Side-chain swaps in an antibody Fv against an EthD domain-containing protein

The site on this EthD domain-containing protein posed a mixed chemical problem. Phenylalanine, methionine and leucine side chains lay beside an arginine and several glutamates, so a binder had to cover greasy surface while leaving charged groups with either water or a polar partner. None of these binders was made or assayed, and all structures and outcomes were computed.

Target sequence: MVKFTILLRKRADLSHDEFVTYHKTKHAPLFISLPEVQQHVRRYVQCHSLPIALPGMPPQAYDGITELWFDNEAAMGQVFMSERYLALVRPDEAKFLDMGGCGFLVCSENPVL

Starting Fv: VH: QVQLQESGPGLVKPSETLSLTCTVSGFFSLMFNYHWVRQAPGKGLEWLGVIFFGILTNYNTPFTSRLTISVDTSKNQFSLKLSSVTAADTAVYYCARTFDLEIDHWGQGTLVTVSS VL: EIVLTQSPDFQSVTPKEKVTITCRASQSVGTFLHWYQQKPDQSPKLLIKHAKTLQSGIPSRFSGSGSGTDFTLTINSLEAEDAATYYCQQSKDWPLTFGQGTKLEIK

Co-folded model of the target and the binder:
């Protein structure tokens, strides 16, 4: 099981609410409509930043997180290198994300609780 | 504004490993796809392979056993290693970046000659 | 693998003429066909993406058309600076492939 995590930075010309709405109501339905996604993504969670300032901490660096679980790296490849992802999903990401400002991790999980 | 620049030895001996590095100046992100393309003298363009997200690779069929593409995010670089080279691997090598798969950013190219 | 065949391989052309270069795919690539210009001793430059979309900074005398298997790059009024080799490239299927190139020379 591998977890693909995207640290999201919204386009500067979108408000936080516009970003969240687009991510939830436009991007997510598009992504899950792909046969490759339905076949290979085991879990999909979107996180959106809350307007919370923690004392002594810098401002939040990202506007959200996308978390995707796959069985393995080959399953990731089946989605992210597919024609449908590249033709439909990739261009849609540019509509609400500052793509160059996003970060990525490919992780294993260690449940502690 | 993004610029790509290839570096590495211009001369490689047969049977050795060709090793090139592409330095990305300006904005480097694993959200983009990083490619290697080559052009033998007087010939056309040949796509070698790509790396997505720093780990997912796809290599052109003749190179699957000899080619490795990798990323070093700490240096804003990605690299090519091509093992067991012959004179047929003599070419100008380009690094490239795509958002989709049309190549809108090219390095300047570096000539690698395979000769004893 | 998808083979792209360009026509012609070579053409000597007069300035201000209309020039047409074709690219034929061995199987359908939809609109995932892109055009590049390469001048001597230079890197390729993307002219047109997705068959028809002209890239920013490319002169409007360049245009692209087609879908499926048959694609055309048109230079509507050739200028001397357009002497170069032109390549089509498909991104429909792996591996990515280029046409063999079309060299344009000024008469």
């Amino acid at each position: 099981m591998v977890k693909f995590t995207i640290l999201l930075r919204k386009r500067a010309d979108l408000s936080h609410d516009e970003f969240v709405t687009y991510h939830k109501t436009k991007h997510a339905p598009l992504f899950i409509s792909l046969p490759e996604v339905q076949q290979h993504v085991r879990r999909y969670v979107q996180c959106h930043s809350l307007p919370i300032a923690l004392p002594g901490m810098p401002p939040q660096a990202y506007d959200g997180i996308t978390e995707l679980w796959f069985d393995n790296e080959a399953a990731m490849g089946q989605v992210f290198m597919s024609e449908r992802y590249l033709a439909l999903v990739r261009p849609d990401e540019a509509k609400f994300l500052d793509m160059g400002g996003c970060g990525f991790l490919v992780c294993s999980e260690n449940p502690v609780l | 504004q993004v610029q790509l620049q290839e570096s590495g030895p211009g001369l490689v001996k047969p049977s050795e490993t060709l090793s090139l590095t592409c330095t990305v100046s300006g904005f480097f992100s694993l959200m983009f796809n990083y490619h290697w393309v080559r052009q033998a003298p007087g010939k056309g363009l040949e796509w070698l392979g790509v790396i997505f997200f720093g780990i997912l690779t796809n290599y052109n069929t003749p190179f699957t056993s000899r080619l490795t593409i990798s990323v070093d995010t700490s240096k804003n670089q990605f690299s090519l290693k091509l093992s067991s080279v012959t004179a047929a691997d003599t070419a100008v090598y380009y690094c490239a970046r795509t958002f989709d798969l049309e190549i809108d950013h090219w390095g300047q190219g570096t000539l690698v000659t395979v000769s004893s | 693998e998808i083979v792209l065949t360009q026509s012609p391989d070579f053409q000597s052309v007069t300035p201000k003429e209309k020039v047409t270069i074709t690219c034929r795919a061995s199987q359908s690539v939809g609109t995932f066909l892109h055009w590049y210009q390469q001048k001597p001793d230079q890197s390729p430059k993307l002219l047109i993406k997705h068959a028809k979309t002209l890239q920013s900074g490319i002169p409007s005398r360049f245009s692209g058309s087609g879908s499926g298997t048959d694609f055309t790059l048109t230079i509507n009024s050739l200028e001397a600076e357009d002497a170069a080799t032109y390549y089509c490239q498909q991104s429909k299927d792996w591996p990515l492939t280029f046409g063999q190139g079309t060299k344009l020379e000024i008469k």

Binder residues carry HC or LC for the heavy or light chain, and unprefixed residues belong to the target. Numbering is sequential along each chain, with no antibody scheme applied. The starting Fv was the first running best.

HC Leu30Pro + Ile55Asn was flagged as probably looser than the running best. HC Leu30 had rested on Phe104 and HC Ile55 on Val106, both in the target's strands, and the mutant could not be placed reliably. Proline restricts the backbone and asparagine is polar, so either swap could have been responsible.

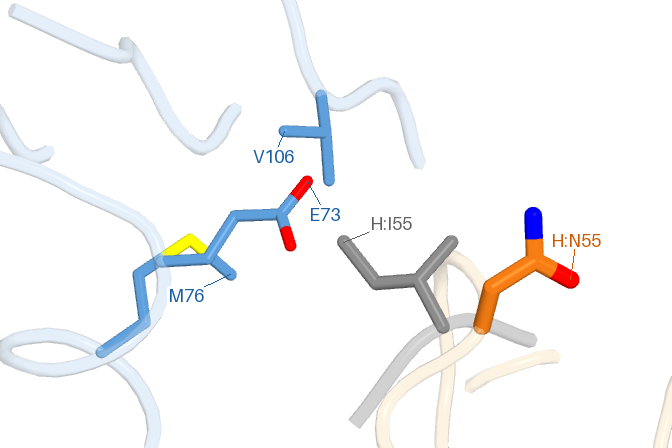
HC Ile55Asn overlaid on the earlier design's pose, with the old side chain gray, the new one orange, and target Glu73, Met76 and Val106 blue. Throughout, dashed lines are the polar contacts of just the one model drawn; the description keeps to bonds found in a majority of the models.

HC Leu30Lys was predicted to be unfavorable against the target. No dependable binding geometry emerged. The leucine in CDR-H1 had met the ring of Phe104, a nonpolar setting that probably suited a charged amine poorly.

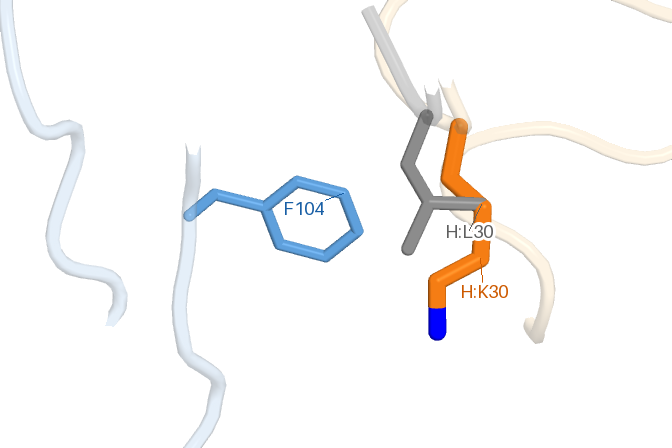
HC Leu30Lys beside target Phe104.

For this binder, HC Leu56Ala + Leu101His was expected to hinder binding. HC Leu56 had covered Met76, Gly77, Phe80 and Met81, while HC Leu101 had lain against Leu86. The mutant's placement was uncertain, but shortening one leucine and making the other polar plausibly sacrificed hydrophobic burial.

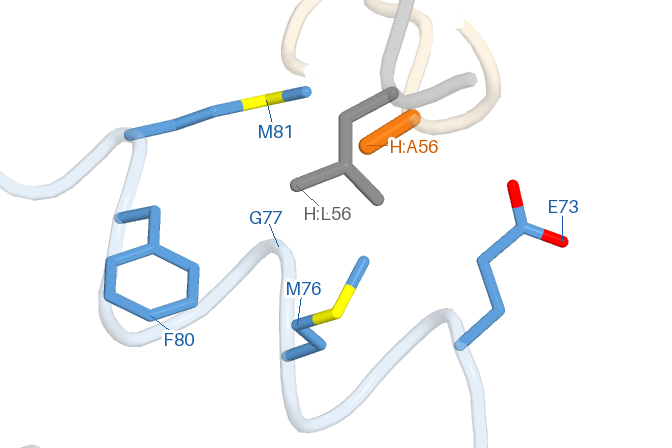
HC Leu56Ala with target Met76, Gly77, Phe80 and Met81.

The HC Met31Ile mutant, built from the running best, was modelled as neither stronger nor weaker. The backbone hydrogen bond to Arg90 and the packing against Met99 survived, while the shorter, branched side chain lost Phe104 at little apparent cost. The swap was not kept.

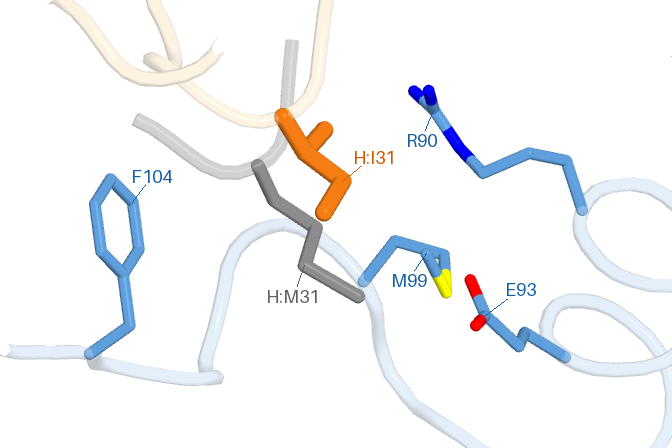
HC Met31Ile with target Arg90, Glu93, Met99 and Phe104.

My read on LC Trp94Phe was a predicted loss in affinity. The CDR-L3 tryptophan had both pressed against Met81 and hydrogen-bonded to its backbone. Phenylalanine is smaller and has no ring donor, which may explain why the complex no longer settled into a clear arrangement.

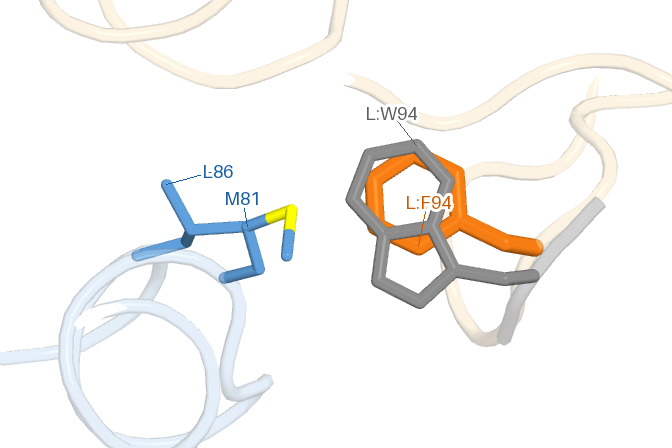
LC Trp94Phe near target Met81 and Leu86.

For HC Phe52Leu + Thr57Val, computed affinity was similar to that of the running best. HC residue 52 kept Met81 but gave up Leu86, and HC residue 57 only grazed Met81 in either form. HC Ile55 also lost its packing on Val106. The pair was set aside.

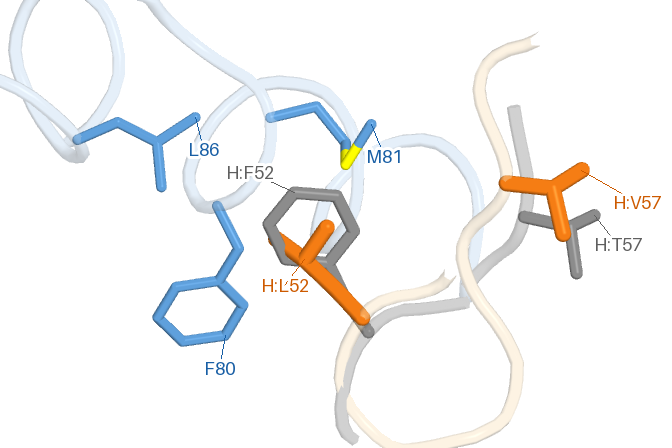
HC Phe52Leu + Thr57Val with target Phe80, Met81 and Leu86.

HC Phe53Ile + LC Trp94Phe was flagged as looser in the prediction, with no trustworthy placement. HC Phe53 had sat among Phe4, Phe80 and Phe104, an aromatic cluster that isoleucine might fill poorly. The LC swap had already been unfavorable alone, however, so the HC swap's share was unknown.

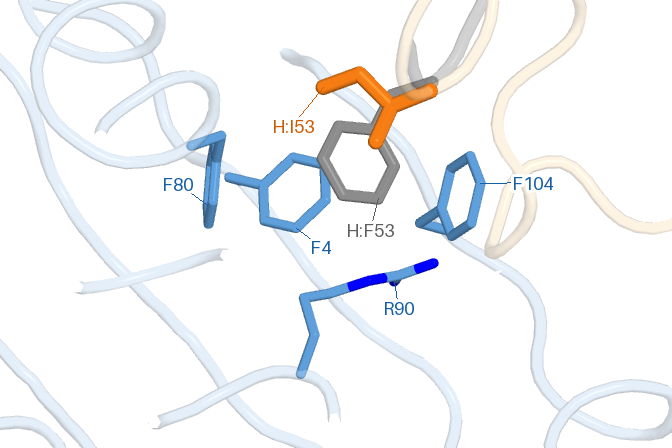
HC Phe53Ile among target Phe4, Phe80, Arg90 and Phe104.

HC Asp100Thr was predicted to be strongly favorable and became the running best. Both side chains at this CDR-H3 position only brushed Leu86, Arg90 and Pro91, so direct contacts did not explain the gain. Elsewhere, HC Phe27 reached Met99, HC Ser29 hydrogen-bonded to the Met99 backbone and HC Met31 met Glu93, while HC Leu56 lost Gly77 and Met81. Removing a carboxylate that was costly to desolvate may have let the loops seat differently.

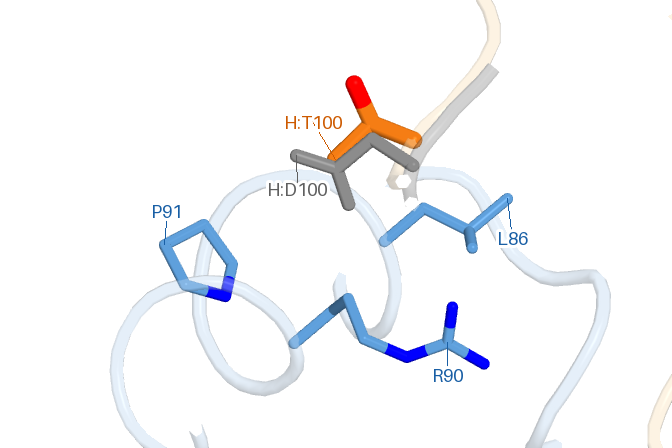
HC Asp100Thr with target Leu86, Arg90 and Pro91.

For this binder, HC Phe52Leu alone was expected to help binding, and it was carried forward. The leucine again held Met81 and released Leu86, but now HC Met31 gained Cys102 and HC Asn58 gained Met81. A smaller side chain perhaps let its neighbors approach. The earlier neutral pair had included HC Thr57Val and lacked HC Asp100Thr, and either difference could have mattered.

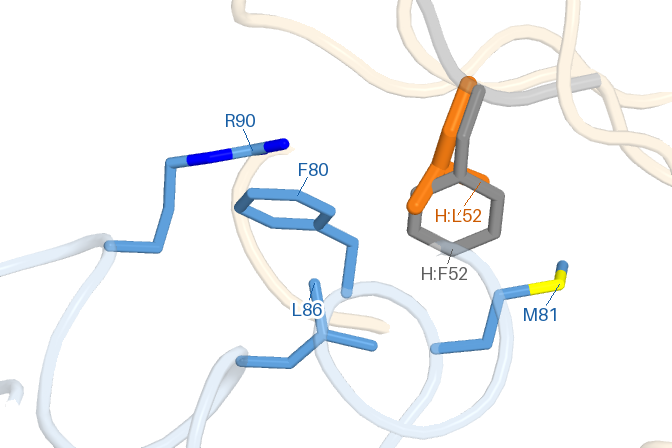
HC Phe52Leu with target Phe80, Met81, Leu86 and Arg90.

The HC Ile55Thr mutant, built from the new running best, was modelled as much the weaker binder. Isoleucine had packed against Val106, whereas threonine merely skimmed Glu73, Met76 and Val106. This strand residue apparently needed a larger, nonpolar partner.

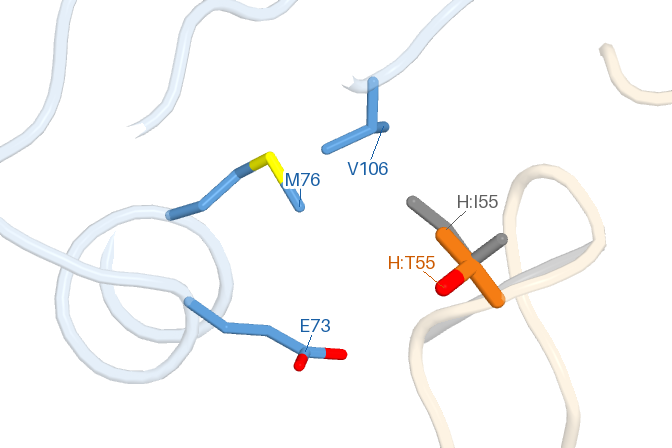
HC Ile55Thr near target Glu73, Met76 and Val106.

My read on HC Phe53Gln + Thr57Ile was a large predicted loss in affinity, with the binding geometry unresolved. HC Thr57 had hardly reached Met81. The likelier cause was therefore the polar amide replacing a ring among Phe4, Phe80 and Phe104, although the swaps were not separated.

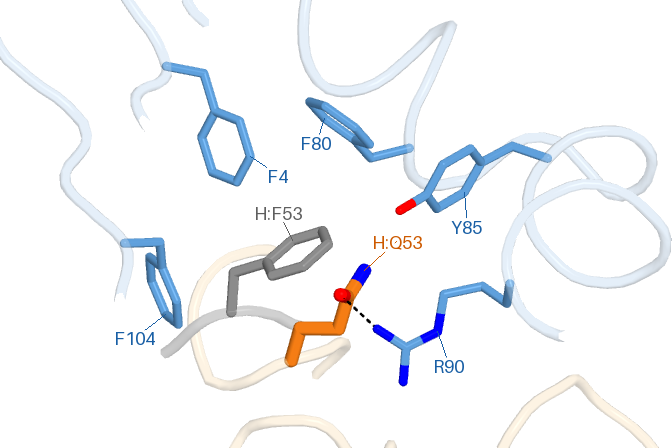
HC Phe53Gln among target Phe4, Phe80, Tyr85 and Phe104.

For HC Phe32Pro, computed affinity was far lower than that of the running best. The phenylalanine had made only glancing contact with Arg90 and Met99, and proline still grazed Arg90. Around it, HC Phe27 lost Met99, HC Met31 lost Glu93 and HC Phe99 lost Pro91, though HC Thr100 gained Arg90. These scattered changes suggested that the position supported the shape of CDR-H1 and its neighbors.

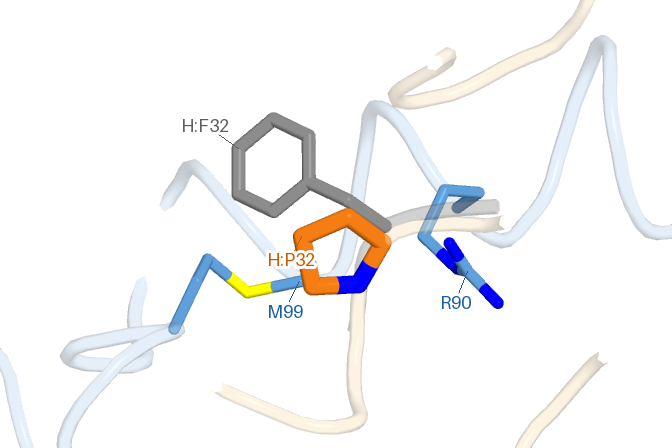
HC Phe32Pro beside target Arg90 and Met99.

HC Phe99Gln was flagged as far looser in the prediction. The phenylalanine had packed against Arg90, Pro91 and Met99 while its backbone hydrogen-bonded to Arg90. Glutamine made only faint contact with Arg90, Pro91 and Ala94. Since the backbone bond vanished too, the ring probably helped hold CDR-H3 in place.

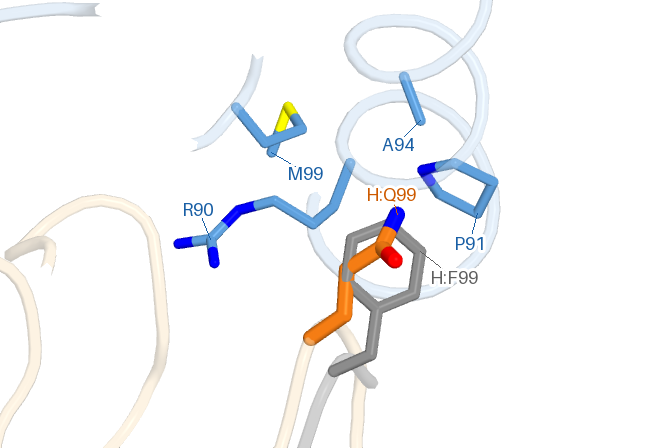
HC Phe99Gln with target Arg90, Pro91, Ala94 and Met99.

HC Leu56Tyr + Thr100Met was predicted to be strongly unfavorable and gave no reliable complex. HC Leu56 had fitted against Met76, Gly77 and Phe80, and HC Thr100 by now rested on Pro91. Both replacements were bulkier, so crowding at either site was possible.

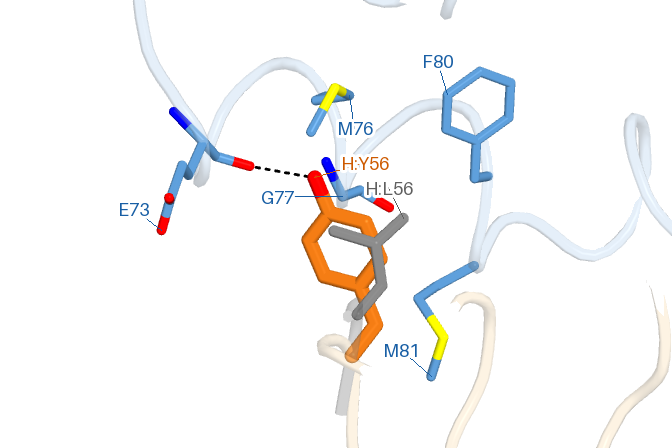
HC Leu56Tyr with target Met76, Gly77, Phe80 and Met81.

For this binder, HC Leu56Phe + LC Trp94Leu was expected to hinder binding severely. The new HC ring kept the leucine's partners and added Met81, and HC Phe99 gained Ala94. However, LC Leu94 lacked the hydrogen bond and scarcely reached Met81, while HC Met31 lost Glu93 and Phe104. Losing the tryptophan was a plausible cause, but the larger HC residue could also have shifted the fit.

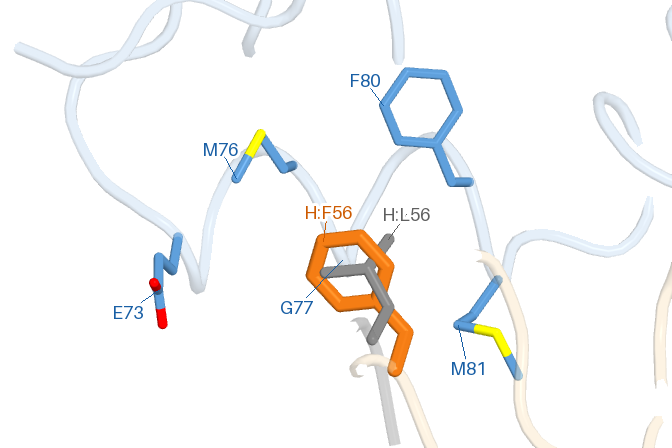
HC Leu56Phe with target Met76, Gly77, Phe80 and Met81.

The HC Leu30Ala + Leu101Phe mutant was modelled as a weaker binder than the running best. HC Ala30 still met Phe104, and HC Phe101 spread from Leu86 onto Glu83 and Ala87, while LC Phe32 lost Ala87. Alanine probably buried less surface, and the new ring may simply have displaced its LC neighbor.

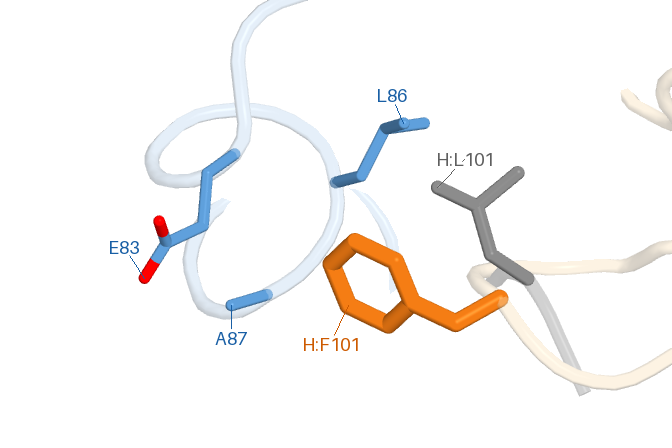
HC Leu101Phe near target Glu83, Leu86 and Ala87.

My read on HC Leu52Tyr + LC Trp94Tyr was a steep predicted drop in affinity. The contacts explained little of it: HC Tyr52 touched Met81 and Leu86, LC Tyr94 preserved both the packing and the hydrogen bond at Met81, and only HC Asn58 lost its hold on that residue. The result was at least consistent with the single swaps, which had favored leucine and tryptophan over phenylalanine at these respective positions.

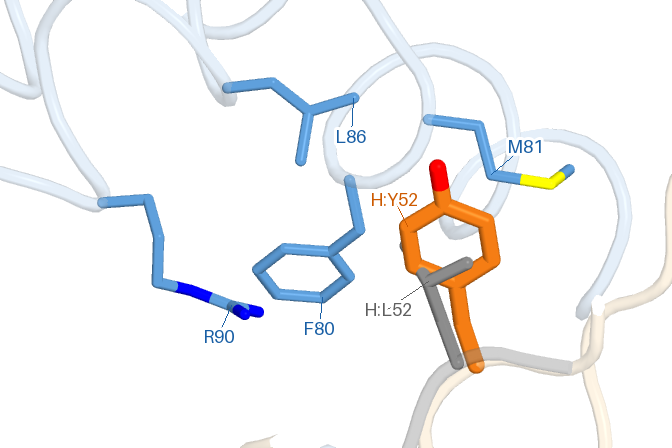
HC Leu52Tyr with target Phe80, Met81, Leu86 and Arg90.

For LC Phe32Ser + Leu96Arg, computed affinity was higher than that of the running best, and both swaps were kept. In CDR-L1, a ring lying against Glu83 and Ala87 gave way to a hydroxyl that hydrogen-bonded to Glu83. LC Arg96 lightly touched Leu86, where leucine had made no lasting target contact, and HC Leu101 gained Glu83. A polar partner may have suited the glutamate better, but neither swap was examined alone.

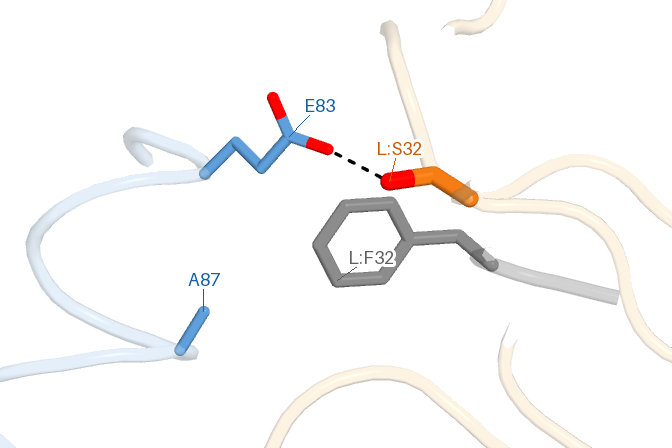
LC Phe32Ser beside target Glu83 and Ala87.

The best design overall carried HC Phe52Leu + Asp100Thr and LC Phe32Ser + Leu96Arg. It was predicted to bind far better than the starting Fv, and its interface was modelled with confidence.

Final Fv: VH: QVQLQESGPGLVKPSETLSLTCTVSGFFSLMFNYHWVRQAPGKGLEWLGVILFGILTNYNTPFTSRLTISVDTSKNQFSLKLSSVTAADTAVYYCARTFTLEIDHWGQGTLVTVSS VL: EIVLTQSPDFQSVTPKEKVTITCRASQSVGTSLHWYQQKPDQSPKLLIKHAKTLQSGIPSRFSGSGSGTDFTLTINSLEAEDAATYYCQQSKDWPRTFGQGTKLEIK

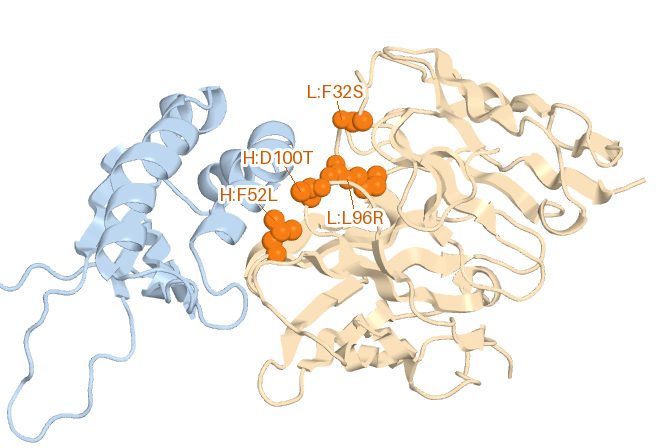
The whole final complex, with the target pale blue, the binder pale orange and the side chains that differ from the start as orange spheres.

Taken together, the predictions favored hydrophobic side chains of matched size over the target's nonpolar surface: a ring at HC 53 in the phenylalanine cluster, leucine at HC 30 on Phe104, isoleucine at HC 55 on Val106, and leucines at HC 52, 56 and 101 along the helices. Support for HC 53, 56 and 101 came only from paired swaps. Around Arg90, they favored phenylalanine at HC 99 and neutral threonine at HC 100, with hydrogen bonds from HC Asn33 and the backbones of HC 31 and 99. Met81 was best served by LC Trp94, and Glu83 by LC Ser32, introduced with LC Arg96, alongside the LC Lys92 salt bridge. The predictions disfavored polar or charged groups at the hydrophobic anchors, proline in CDR-H1, and the combinations that put larger rings in place of the leucines facing the helices, even when those rings touched more of the target.